Researcher: The target is a bacterial 2-amino-4-hydroxy-6-hydroxymethyldihydropteridine diphosphokinase, an enzyme of folate synthesis. The site spans helices, strands and loops, and the binder is a 68-residue minibinder.

The target sequence is MPLVYLSLGSNLGERCDYLRRAITMLDEHYAIVAISSVYETAAWGKTDQPDFLNLVLALETPVDPITLLDTIQAIETELGRVRRERWGERTIDIDILFFGDQVIDQARLSVPHPRLWERAFVLKPLYEIAPTLSFRGRSIQQALADLPGQDVRYYAETATDC

The starting binder is QPSDDTYSDSNYAREYKKLLKSSKTAEEFIEAFRQIIREFREPRSGKDPAFRYILFVFRIRLAELLKQ

This is the structural model for those sequences.
Amino acid sequence: MPLVYLSLGSNLGERCDYLRRAITMLDEHYAIVAISSVYETAAWGKTDQPDFLNLVLALETPVDPITLLDTIQAIETELGRVRRERWGERTIDIDILFFGDQVIDQARLSVPHPRLWERAFVLKPLYEIAPTLSFRGRSIQQALADLPGQDVRYYAETATDC
Amino acid sequence: QPSDDTYSDSNYAREYKKLLKSSKTAEEFIEAFRQIIREFREPRSGKDPAFRYILFVFRIRLAELLKQ
């Protein structure tokens, strides 16, 4: 069964509550096998918004990536995500980072996530749960080391602690 | 290339989740969690991602039992 990595983020309302609820809903559908600490980063470009809370988790699933995406979007809808603007506040945002060793490039889904390699708020929690992970010779550890100057702060051990 | 296996093929995250969710009283639940901690005794750090997931399940289930 392929190992799938998801990034979860929230910067609106009760941020930890949204993360906890999203994890609980994912747990009802899939076998979660690892979860990172919760990390905090500044909301880029809008200084009056709450900072983002982010975490990464790993799960195992027999379903195909589009079925997983449909479930993710149903969870985001249930938790009140508004998709009005590309840069707005998010109650919850769930991204597929990796789906086993698959490369997917479809209108609805790109895997590996095309921007994960530039995002310390993804790479740091991902490194925490998968320190030796690489994809086609590209190491998570090295990619994180090459991203100086992004402030990603430890926030909580789990989404139930905050 | 396979995804990095940070976690043994023993399925024990699933087994511990079943144990925690099957407890019907706070006393049963606390005893189940003590058994799980004994399995992880050597490092009681929050750095083990599988143990972090077990802590997540523990706190959710405890909150449910305390609402009774």

Modeller: Every structure and binding effect here is computed, and none is a laboratory measurement. The starting binder has no reliable placement on the target.

Researcher: What does Thr6Val/Arg52Leu do in the first round?

Modeller: It ranks worse, so the start stays. Polar side chains in the binder's N-terminal loop and third helix become hydrophobic, but neither design docks convincingly, so contacts offer no explanation.

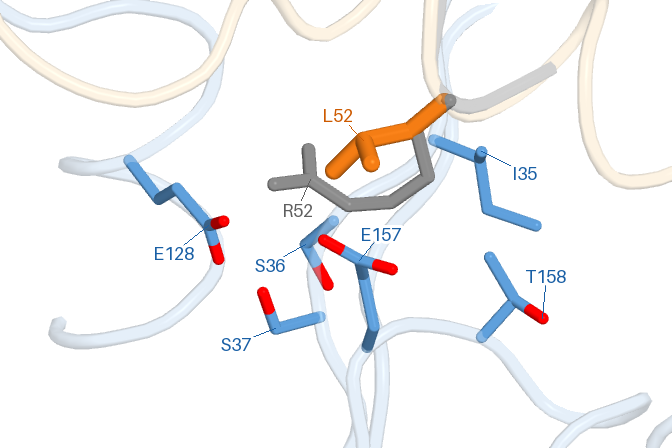
Arg52Leu near the target's Ile35, Glu128 and Glu157, with the old side chain gray, the new one orange and target residues blue. Throughout, dashed lines are the polar contacts of just the one model drawn; the text follows the consensus of the predictions, so the two can differ.

Researcher: And Pro49Trp, in the third helix?

Modeller: That also ranks lower and is dropped. A compact ring becomes a bulky aromatic, and the pose remains too uncertain to interpret.

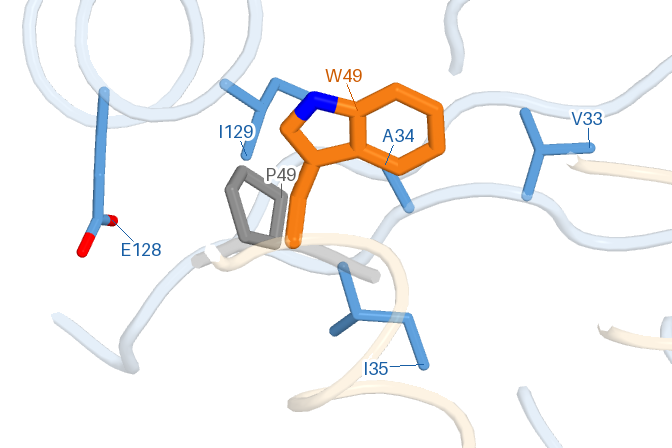
Pro49Trp near the target's Ala34, Ile35 and Ile129.

Researcher: What about Arg14Gln, in the first helix?

Modeller: It ranks better and becomes the best design so far. A definite pose appears, with Gln14 against the target's Ala31 and hydrogen bonding to its Ile32 backbone. A shorter, neutral amide plausibly suits this strand's exposed backbone.

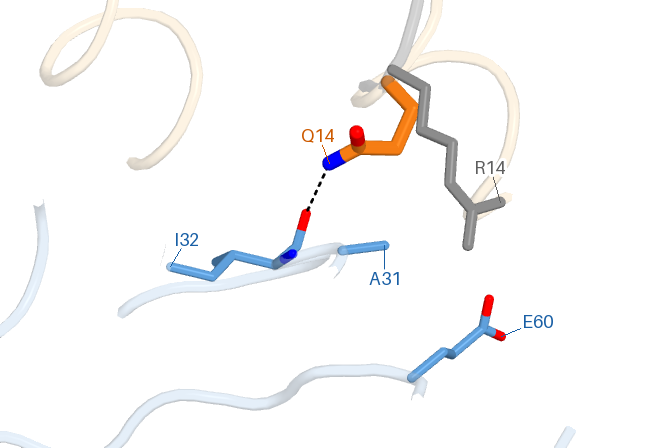
Arg14Gln with the target's Ala31, Ile32 and Glu60.

Researcher: Next is Tyr53Phe/Arg59Met, both in the third helix.

Modeller: The pair is predicted to be beneficial and is kept. Phe53 still rests on the target's Asp27 and Ile32, without tyrosine's hydrogen bond to Asp27 or contact with Ile35. Met59 retains packing on the target's Thr160, giving up arginine's hydrogen bond to Thr158 and salt bridge to Asp161. Meanwhile, binder Arg52 gains a salt bridge to the target's Glu157, which may help compensate.

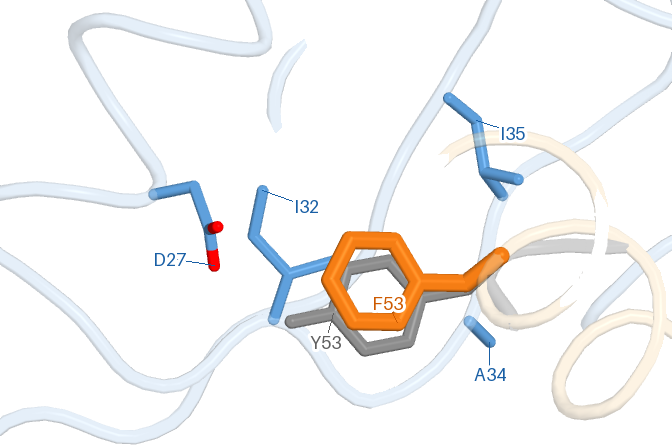
Tyr53Phe with the target's Asp27, Ile32 and Ile35.

Researcher: How does Phe53Arg fare?

Modeller: It ranks far lower and is discarded. The ring's packing on the target's Asp27 and Ile32 gives way to an uncertain pose. Arginine could in principle pair with aspartate, but this spot seems to prefer an aromatic face.

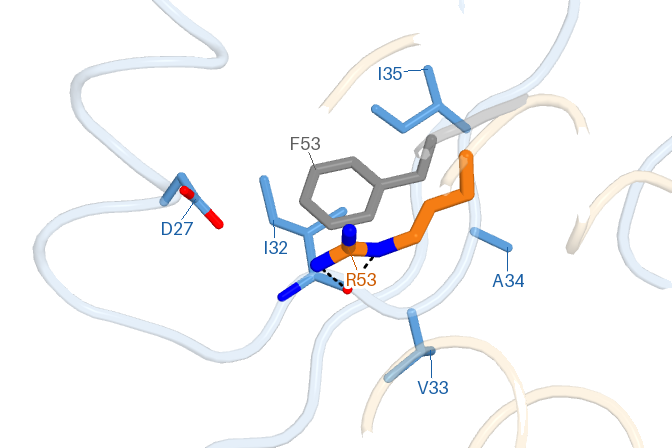
Phe53Arg near the target's Asp27 and Ile32.

Researcher: What of Gln1Ser/Ala13Ile, in the N-terminal loop and first helix?

Modeller: By the model, this design is much more likely to bind, and both carry forward. Gln1 has no stable contact, whereas Ser1 hydrogen bonds to the target's Asp101 and Ser134. Neighbouring Pro2 settles onto the target's Phe98, Gly100 and Phe135. Ile13, like alanine, contacts the target's Val33, but offers more hydrophobic surface. Either substitution could be responsible.

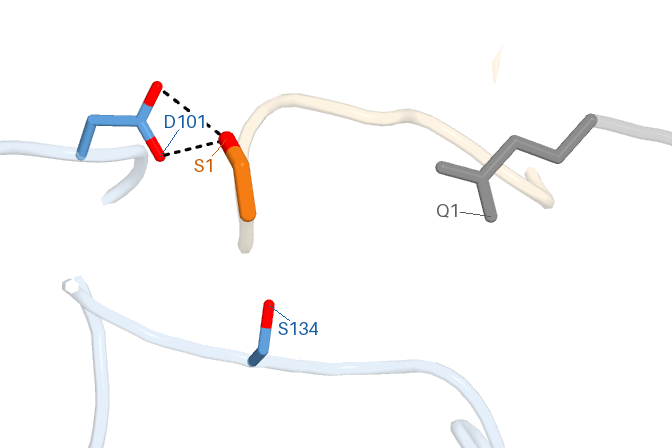
Gln1Ser with the target's Asp101 and Ser134, the old binder laid onto the new pose.

Researcher: And Lys47Asn/Phe56Trp?

Modeller: That ranks worse and is set aside. Loop position 47 only grazes the target either way. In the third helix, Trp56 keeps phenylalanine's contacts with the target's Arg20, Ile23 and Thr160, adding Thr24 and a hydrogen bond to the Ala159 backbone. However, binder Phe53 loses its packing on the target's Asp27, so the larger ring may displace its neighbour.

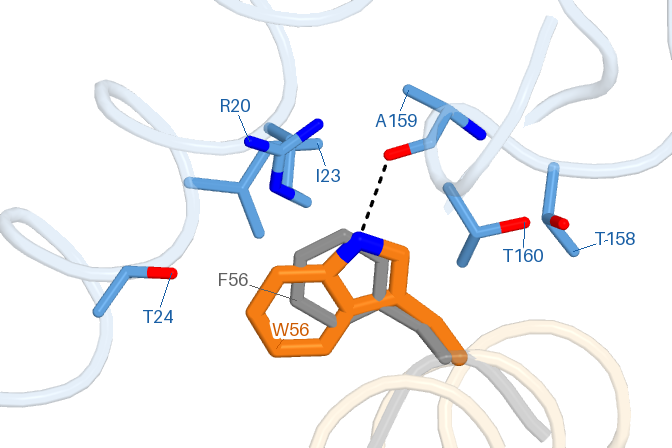
Phe56Trp with the target's Arg20, Ile23, Thr24, Ala159 and Thr160.

Researcher: What does Ala50Met change?

Modeller: It is predicted to be neutral and is not adopted. Both side chains merely brush the target's Val33 and Ala34 from the third helix, so the extra length appears to go unused. Binder Ile13 also loses its packing on Val33.

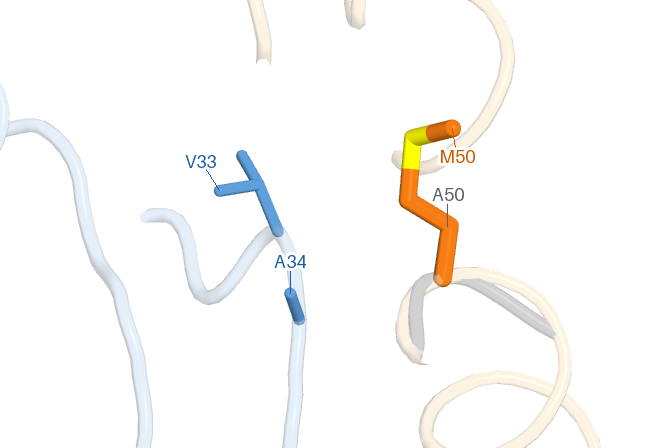
Ala50Met beside the target's Val33 and Ala34.

Researcher: How about Asp5His/Phe53Tyr?

Modeller: The pair is predicted to diminish binding and is dropped. In the loop, Asp5 only skims the target's Leu3, while His5 reaches its Ala130 and hydrogen bonds to its Ile129 backbone. Tyr53 regains the Asp27 hydrogen bond and Ile35 contact. Binder Ser10 leaves the target's Val33, but these mostly added contacts do not explain the decline.

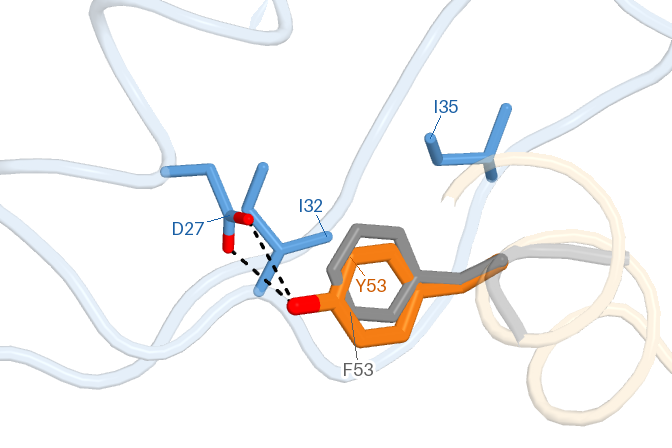
Phe53Tyr with the target's Asp27, Ile32 and Ile35.

Researcher: This round combines Lys17Val/Pro49Val/Phe56Met/Met59Phe.

Modeller: It ranks far worse and is rejected. The model can no longer place the binder. Valine cannot replace the salt bridge from Lys17, in the first helix, to the target's Asp27. The third helix also changes where it meets the target's Ala34 and Ile129 through Pro49, Arg20 and Ile23 through Phe56, and Thr160 through Met59. No single cause can be isolated.

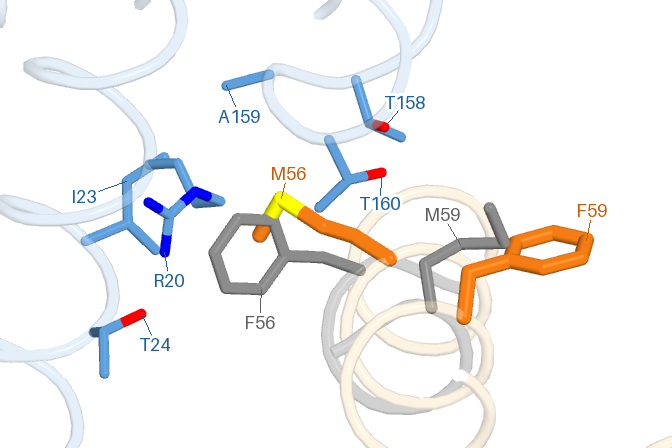
Phe56Met/Met59Phe near the target's Arg20, Ile23 and Thr160, the variant laid onto the earlier design's pose.

Researcher: And Ser1Ala/Pro2Ala/Gln14Arg/Met59Leu?

Modeller: The model finds it much less likely to bind, so none is kept. Ala1 loses serine's hydrogen bonds, Ala2 loses the target's Gly100, and binder Ser3 stops bonding to the target's Asp101. Arg14 trades glutamine's strand contacts for a salt bridge with the target's Glu60, while Leu59 still meets Thr160. The loosened N-terminus and the reversal at 14 are both plausible causes.

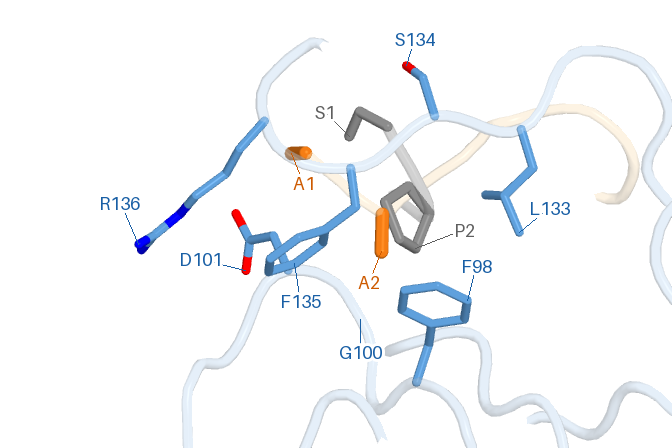
Ser1Ala/Pro2Ala with the target's Phe98, Asp101, Ser134 and Phe135.

Researcher: What about Ser10Thr, in the N-terminal loop?

Modeller: It ranks about the same, and serine stays. Both residues touch the target's Val33 and hydrogen bond to its Glu60, so the added methyl seems to matter little.

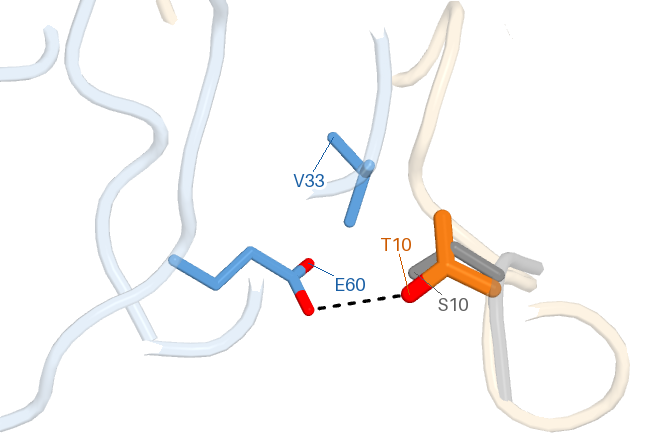
Ser10Thr with the target's Val33 and Glu60.

Researcher: How does Ser3Asn/Gln14Glu/Lys17Arg/Phe56Leu do?

Modeller: It is predicted to be strongly deleterious and is discarded. No dependable pose remains. The set alters Ser3's bonding to the target's Asp101 and removes the ring at 56. Glu14 also cannot donate a side-chain hydrogen bond to the target's Ile32 backbone, though Arg17 preserves the charge facing Asp27. Their effects cannot be separated.

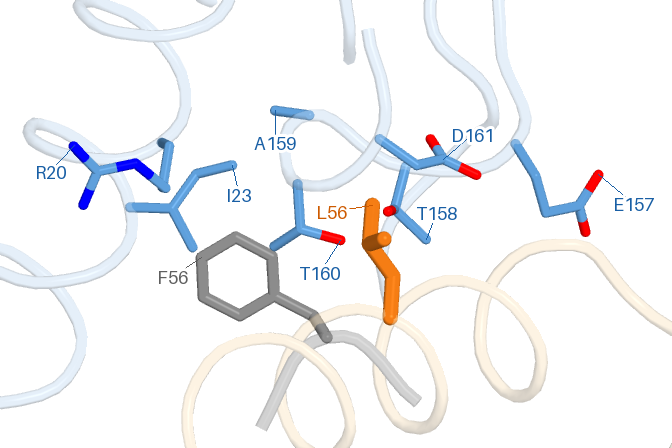
Phe56Leu near the target's Arg20, Ile23 and Thr160, the variant laid onto the earlier design's pose.

Researcher: And Lys47Asn/Pro49Gln/Ala50Glu/Phe56Leu?

Modeller: This too ranks far lower and is dropped, its placement uncertain. Positions 47 and 50 have little contact to lose, so I suspect the polar replacement for Pro49, which lies on the target's Ala34 and Ile129, or the missing Phe56 ring.

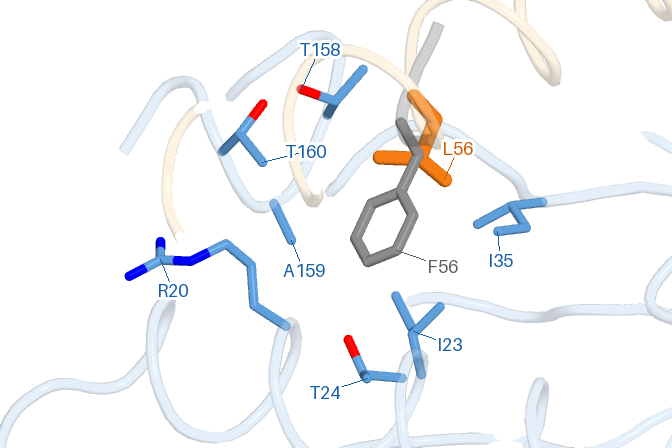
Phe56Leu near the target's Arg20, Ile23 and Thr160.

Researcher: What happens with Pro2Val/Ile13Arg?

Modeller: It ranks much worse and is not retained. Val2 keeps proline's contacts, adding the target's Tyr5 and Leu133 and backbone hydrogen bonds. Arg13, however, hardly reaches the target's Val33, where isoleucine packs. A charge beside that hydrophobic residue may be the cost, though losing proline's rigidity could also matter.

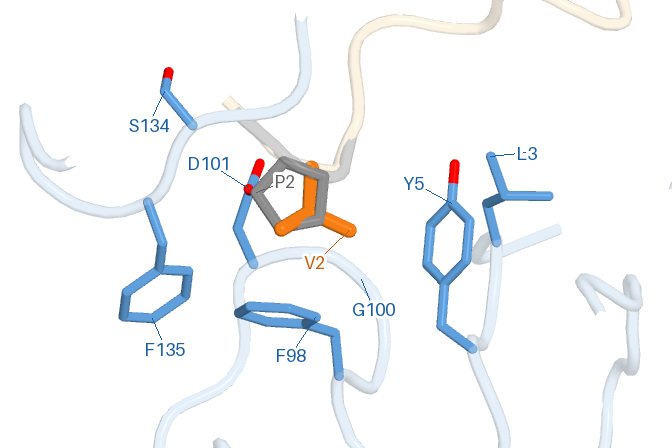
Pro2Val with the target's Tyr5, Phe98, Gly100 and Phe135.

Researcher: What about Ser3Val/Asp4Ser/Thr6Tyr/Lys17Arg?

Modeller: It is predicted to boost binding and is kept. Val3 gives up serine's side-chain bonding to the target's Asp101 but packs against its Tyr5, Phe98, Gly100 and Leu133, as binder Pro2 withdraws from Phe98 and Gly100. Positions 4 and 6 previously lack stable contacts. Now Ser4 bonds to Asp101, which aspartate might repel, and Tyr6 lies along the target's Ala130 to Leu133, hydrogen bonding to Thr132. Arg17 maintains the Asp27 salt bridge. The gain belongs to the group.

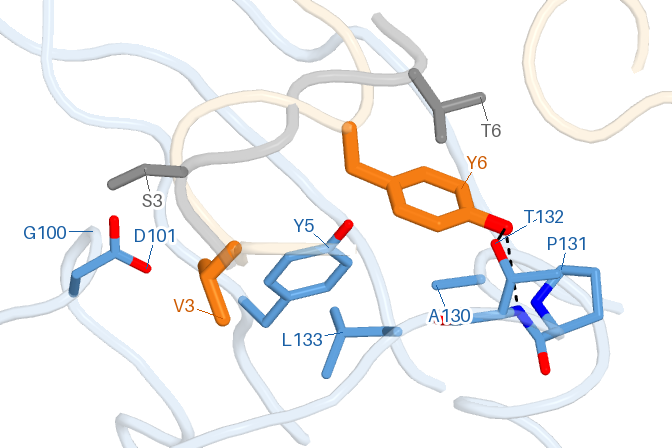
Ser3Val/Thr6Tyr with the target's Tyr5, Gly100, Asp101 and Ala130 to Leu133.

Researcher: Which design is best overall?

Modeller: That one, ranking far above the start with a confidently predicted interface.

Its sequence is SPVSDYYSDSNYIQEYRKLLKSSKTAEEFIEAFRQIIREFREPRSGKDPAFRFILFVFMIRLAELLKQ

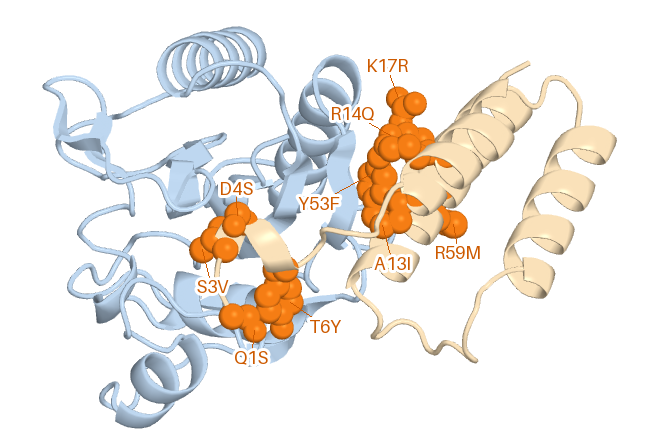
The whole final complex, with the target pale blue, the binder pale orange and side chains that differ from the start as orange spheres.

Researcher: So what does this target want from a binder?

Modeller: The predictions favor three regions of contact. In the binder's N-terminal loop, they favor small polar residues at 1 and 4, near the target's Ser134 and Asp101, a hydrophobe at 3, and tyrosines at 6 and 7 along the target's loop and strands. In the first helix, they favor a hydrophobe at 13 against the target's Val33, a neutral amide at 14 for its Ile32 backbone, and a positive charge at 17 for its Asp27.

In the third helix, the favored design keeps Pro49, with Arg52 pairing with the target's Glu128 and Glu157. Phenylalanines at 53 and 56, Met59 and Ile60 supply the packing.

The predictions disfavor arginine at 14 or 53 and, less certainly because substitutions come together, arginine at 13 or replacing Pro49 or Phe56. Extra bulk at 10 or 50 brings no predicted gain, and added contacts alone do not guarantee a higher rank.